Scientist: The target is the ECF subfamily RNA polymerase sigma-24 subunit from Clostridium.

Target sequence: MDTSQLVRKAKGGDDKAFSKLIEVIQEKLYITAYSYVGNREDALDIVSEGVCRAYTSIKKLKNEALFNTWITRIVINLSIDVYKKNKKKAQSAYEENDQGYIEEHDERIDLNKAIEALDPKYKIILQMKYYEGLTLAEIAKTLEIPLGTIKSSLNKALNILRLELKEEVLE

Starting binder: MSERELLLEIAEENRKAFEKAFREVAEALASAGGSSSGISPVLRRLRRKIREIISAYFRRILR

The two are predicted to dock like this:
């Protein structure tokens, strides 16, 4: 059953269909939020809020084929809001106002550059989960790579992004 | 159990947990009769449940 069929069922109140949509995309949503905020707890808060908003407003989505883009944009907007609040709190603690109201969007661009700098195999795994909503098993089958290797590669990719985004990941 | 079978089990359990959470919310919203004052606590509970479901999923796949 394709995404459009699942979305049409979900708009009609089929919670099994909505659950399948979320099960498929939740990893992409988490990676997206994490790339902006750099920590697990904020990323989980963002994704849970985004899913809740999608659930209550899915009937407003007119083009059912665009579900993945639509819910991802909800999560991105929430991520940017949280990122800005976190940065403003840090600035208020140390700086008064002479910062020039600067480069929050530039820092987001730097996060995207970190993703682009990943080894191509990590990037393609993230892209397949991130944009296409594939399961780890589907990625493994598509790339003809053992599932355990896909799982460990995803974990390594997330660790690399964590190190690039936050110095706090000191393990 | 093979690793493939384990990952399929994890995905199925995750999907069922979401389904249960959404069904419970749909029932609670129907009982509230569309009142706006009754909707916010129900949606806050859904958000907490979704958070726990996603967190549990990642703990199992990112070990």

Colleague: Every structure and outcome here is a prediction, and none is measured.

Scientist: What does the first trial, A26V+S55T, do to the binder?

Colleague: The modelled interaction gets much weaker. Binder Ser55 hydrogen-bonds to target Arg40 and rests against Leu44, whereas threonine only grazes them. Binder position 26 stays in marginal contact. The lost bond may matter, though both swaps also put beta-branched residues into helices.

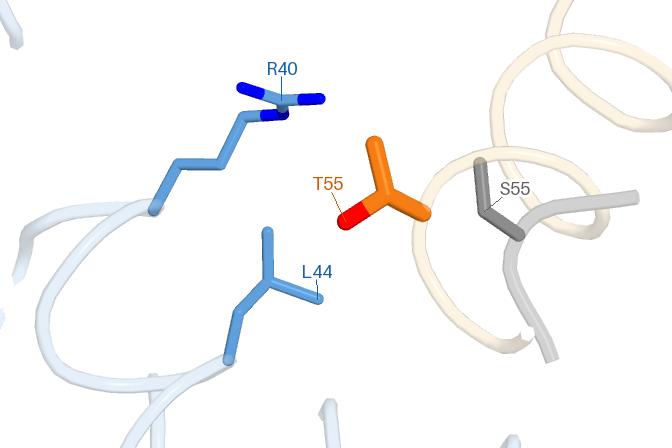
S55T is shown beside target Arg40 and Leu44, with the old side chain gray, the new orange and the target blue. These views use one predicted model apiece and draw its polar contacts as dashes; a bond that most other predictions lack is treated as absent in the text.

Scientist: What about A11Q+F18L?

Colleague: It is expected to reduce affinity. In the binder's first helix, Phe18 spans target Ser19, Ile22 and Gln26, while leucine keeps only Ile22. Binder position 11 hardly engages either way, so the lost ring is the likelier cause.

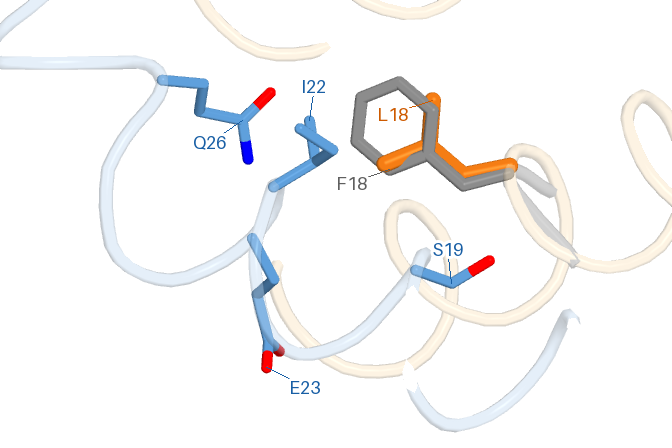
F18L is shown with target Ser19, Ile22 and Gln26.

Scientist: And V25A+I54L?

Colleague: This is predicted to be beneficial, and becomes the working design. In the binder's second helix, position 54 keeps target Val47 and trades Leu44 for Ser48, while position 25 remains peripheral. The pose shifts, bringing binder Ile50 against target Cys52 and binder Phe58 against target Gln26, which suggests a better-seated helix.

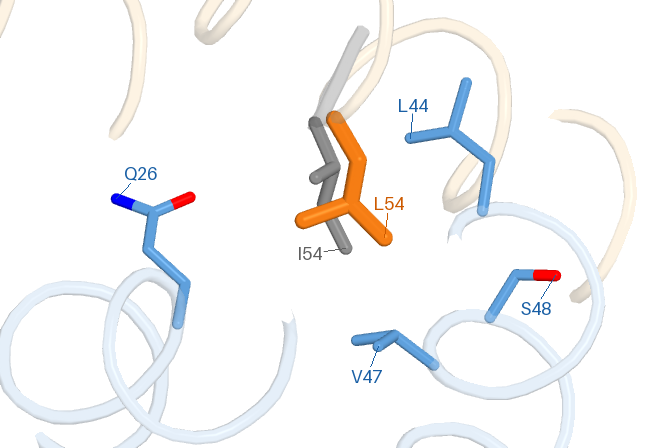
I54L is shown among target Leu44, Val47 and Ser48.

Scientist: How does A11L+E19T+A25L+I50E fare?

Colleague: It is far less likely to bind, by the model, and has no reliable pose. Binder Ile50 normally nestles against target Ser48, Val51 and Cys52. Burying a charge there is plausibly costly, but the other swaps may contribute.

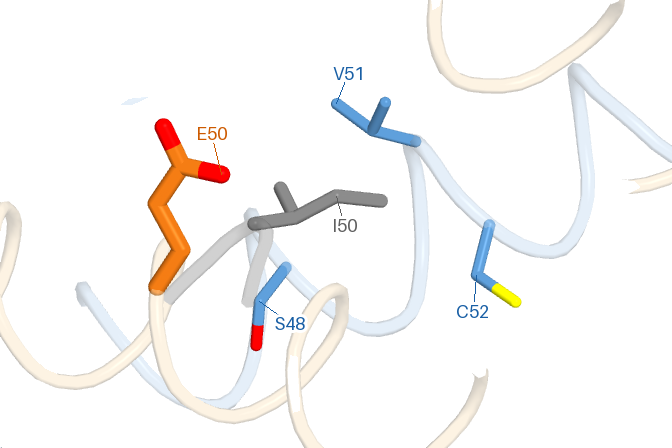
I50E is overlaid on the earlier pose beside target Ser48, Val51 and Cys52.

Scientist: What happens with N14Q+F22Y?

Colleague: The pair is predicted to diminish binding sharply. Binder Gln14 preserves the hydrogen bond to target Gln26, but the pose moves and the ring at binder position 22 loses target Ile22 and Val51. That nonpolar patch may accommodate a hydroxyl poorly.

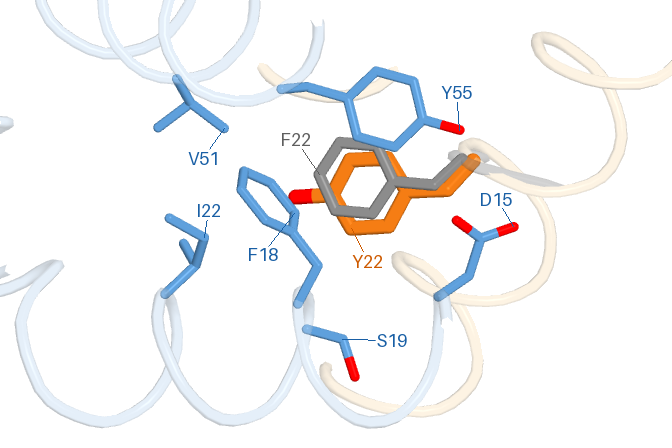
F22Y is shown in the new pose with target Phe18, Ile22, Val51 and Tyr55.

Scientist: And G38L+L62Y?

Colleague: It is predicted to be neutral, so the working design stays. Binder position 38 has no lasting target contact either way. Binder Leu62 skims target Tyr30, and tyrosine adds only faint contact with Glu27 and Ile31.

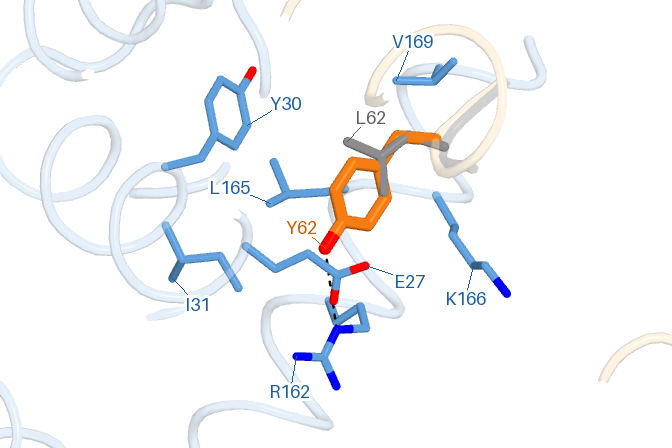
L62Y is shown in the new pose near target Glu27, Tyr30 and Ile31.

Scientist: What does E19L+I50T do?

Colleague: Expected affinity falls steeply, and the binder cannot be placed with confidence. Its Glu19 lay against target Lys16, and its Ile50 against target Val51. Threonine, like glutamate earlier, may be too polar for position 50, although both trials also change position 19.

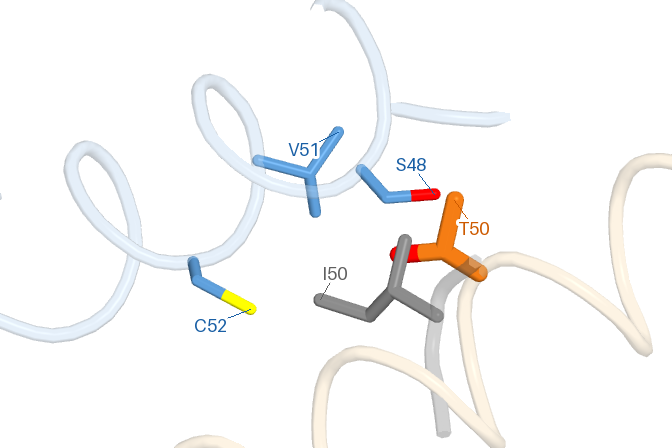
I50T is shown with target Ser48, Val51 and Cys52.

Scientist: How about F58Y+R59M?

Colleague: The modelled interaction gets weaker. Binder Tyr58 still lies against target Glu27 and Tyr30 and adds hydrogen bonds to the backbone of Gln26 and Glu27. Binder Met59 removes a positive charge near target Arg40. Both look helpful, so the contacts leave this result unexplained.

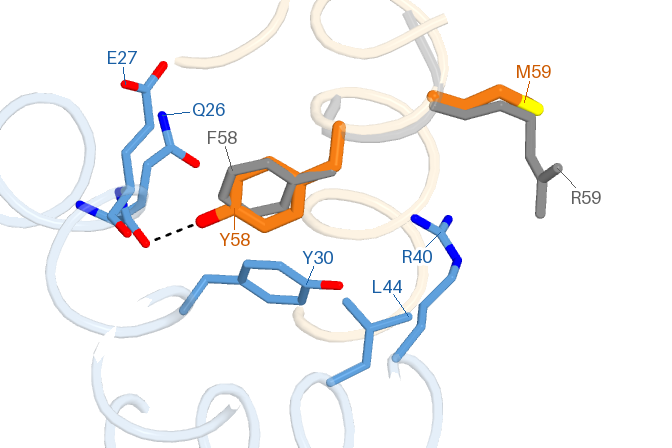
F58Y+R59M is shown with target Gln26, Glu27, Tyr30 and Arg40.

Scientist: And R23V+L43K+R51Q+L54V?

Colleague: That is predicted to be strongly deleterious, with no dependable pose. Binder Arg51 forms salt bridges with target Glu41 and Asp45, which glutamine cannot replace. This is one possible cause, since the other swaps alter residues touching target Asp15, Thr56 and Val47.

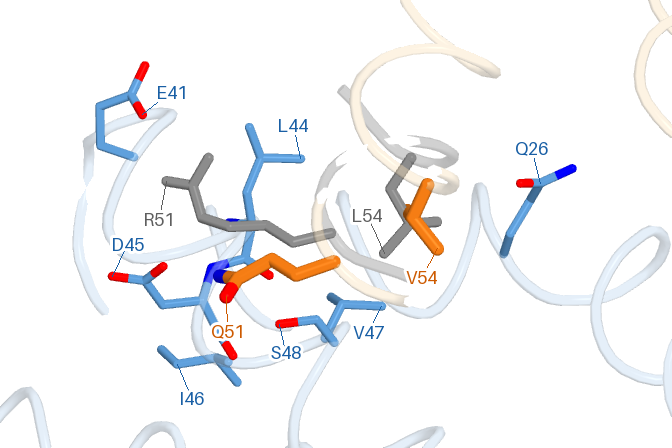
R51Q+L54V is overlaid on the earlier pose near target Glu41, Asp45 and Val47.

Scientist: What comes of A26K+L43Y?

Colleague: Predicted binding is about the same, and neither swap is kept. Unlike alanine, binder Lys26 reaches target Asp15 for a salt bridge and bonds to the Gly13 backbone. Binder Tyr43 adds a hydrogen bond to target Glu49. Lost packing at binder Phe22 and Ile50 may offset these gains.

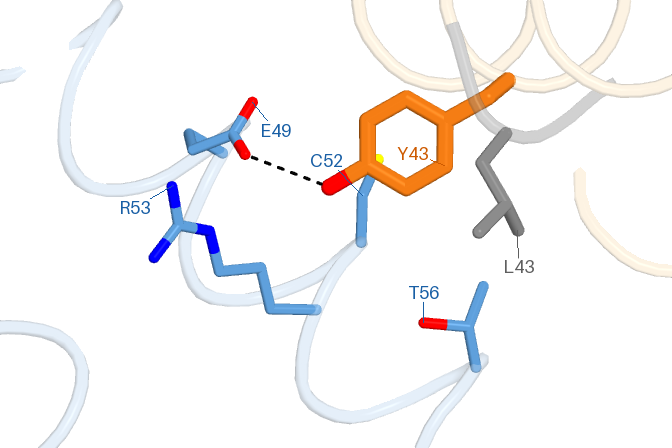
L43Y is shown with target Glu49, Cys52 and Thr56.

Scientist: And E19A+R23E?

Colleague: Affinity is expected to hold roughly steady, so the working design is unchanged. Binder Ala19 retains the contacts with target Lys16 and Ser19, suggesting that glutamate is dispensable and pointing toward position 50 in the earlier losses. Binder position 23 exchanges a backbone hydrogen bond to target Asp15 for packing against it.

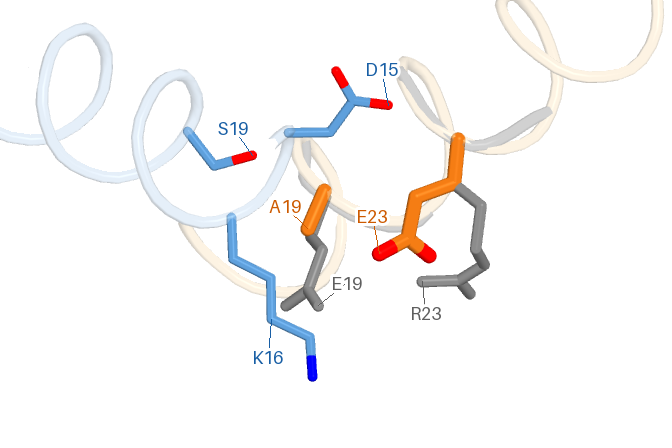
E19A+R23E is shown with target Asp15, Lys16 and Ser19.

Scientist: What about R51N+L54F+F58Q+I61S?

Colleague: By the model, binding becomes much less likely, and no trustworthy pose emerges. The binder's second helix gives up salt-bridging Arg51 and the Phe58 ring that met target Tyr30, while gaining bulk beside target Val47. Binder Ile61 was peripheral. The individual effects cannot be separated.

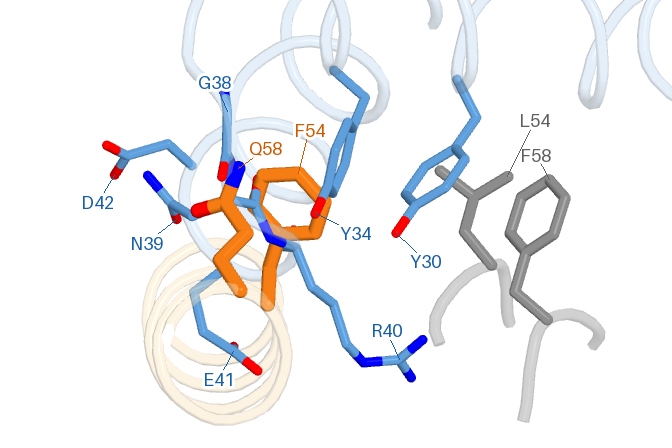
L54F+F58Q is overlaid on the earlier pose near target Tyr30, Arg40 and Glu41.

Scientist: How does E19G+L29F+Y57F+F58Q turn out?

Colleague: It is predicted to diminish binding greatly, leaving the pose uncertain. Binder Tyr57 loses the hydroxyl that bonded to target Glu27, and position 58 again turns polar. Glycine could also loosen the binder's first helix, where Leu29 only brushed target Tyr55. No single cause is isolated.

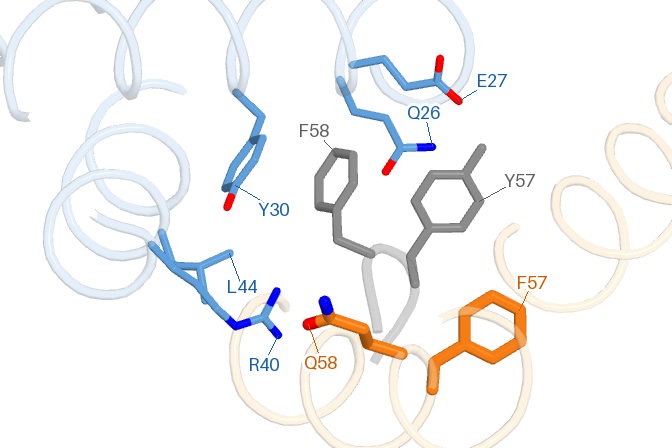
Y57F+F58Q is overlaid on the earlier pose near target Gln26, Glu27 and Tyr30.

Scientist: And R15I+R23E+A26R+S40R?

Colleague: This is expected to enhance affinity, and becomes the working design. Binder Ile15 gives up a salt bridge to target Glu23 but still rests against it and Lys20, perhaps easing repulsion from that lysine. Where alanine hardly reached, binder Arg26 forms a salt bridge with target Asp15 and a hydrogen bond with Tyr55. Binder Glu23 keeps its backbone bond to target Asp15, and binder Arg40 makes no persistent contact. The credit belongs to the set.

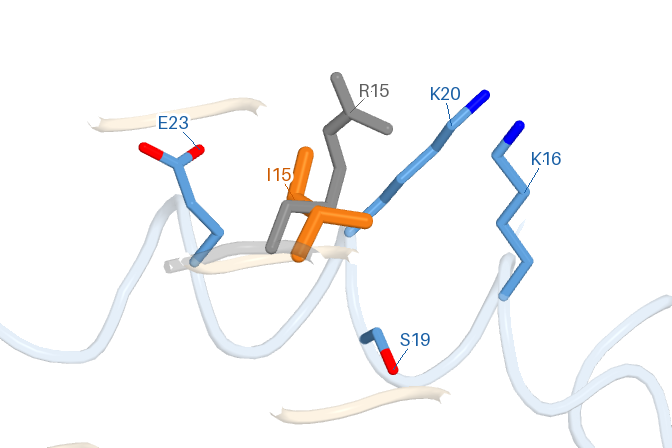
R15I is shown with target Lys20 and Glu23.

Scientist: What does Y57F+F58L do?

Colleague: The modelled interaction is about as strong, and the swaps are not carried forward. Binder Phe57 loses the hydrogen bond to target Glu27, while binder Leu58 still covers target Glu27 and Tyr30. In this pairing, nonpolar packing seems sufficient without the hydroxyl at 57 or the ring at 58.

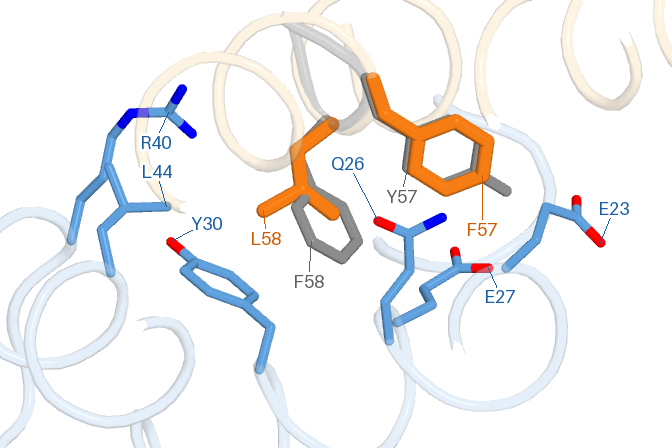
Y57F+F58L is shown in the new pose with target Gln26, Glu27 and Tyr30.

Scientist: And F22L+R51Q+L54Y+F58L?

Colleague: A large loss of affinity is predicted, with no credible pose. The binder sheds its ring against target Phe18 and Tyr55 and its salt bridges to target Glu41 and Asp45, and tyrosine may crowd target Val47. F58L was tolerated alongside Y57F, making the other swaps likelier causes.

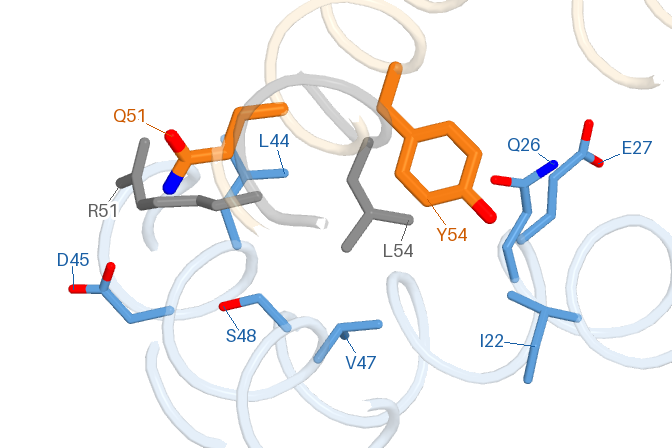
R51Q+L54Y is overlaid on the earlier pose near target Asp45, Val47 and Ser48.

Scientist: Which design is best overall?

Colleague: The one carrying R15I+R23E+V25A+A26R+S40R+I54L. By the model, it is far more likely to bind than the starting binder, and its interface is confidently predicted.

Final sequence: MSERELLLEIAEENIKAFEKAFEEAREALASAGGSSSGIRPVLRRLRRKIREILSAYFRRILR

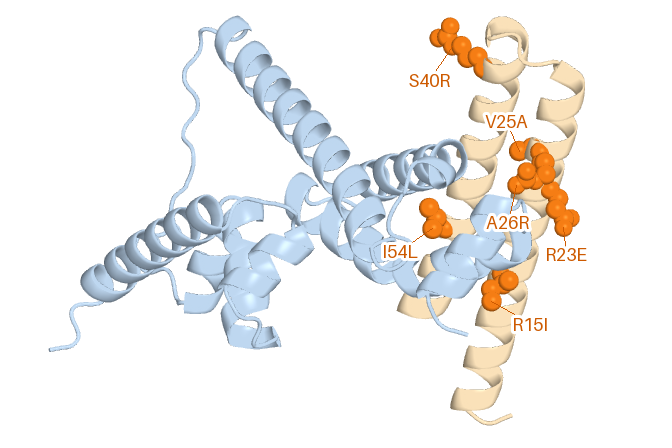
The final complex is shown with the target pale blue, the binder pale orange and the changed side chains as orange spheres.

Scientist: What does this target want from a binder?

Colleague: The predictions favor two helices presenting a nonpolar core: binder Phe18 on target Ile22, binder Phe22 on target Val51 and Tyr55, binder Ile50 on target Val51 and Cys52, and binder Leu54 on target Val47. Binder position 58 appears to suit phenylalanine or leucine against target Tyr30.

Around that core, they favor binder Arg51 facing target Glu41 and Asp45, and a small hydrogen-bonding Ser55 facing target Arg40. Binder Ile15 beside target Lys20 and binder Arg26 beside target Asp15 belong to a favorable combination.

They disfavor designs that make binder positions 22, 50 or 58 more polar, shrink Phe18, neutralize Arg51 or put a ring at 54, though each lesson rests on combined swaps. Extra hydrogen bonds alone do not guarantee stronger predicted binding.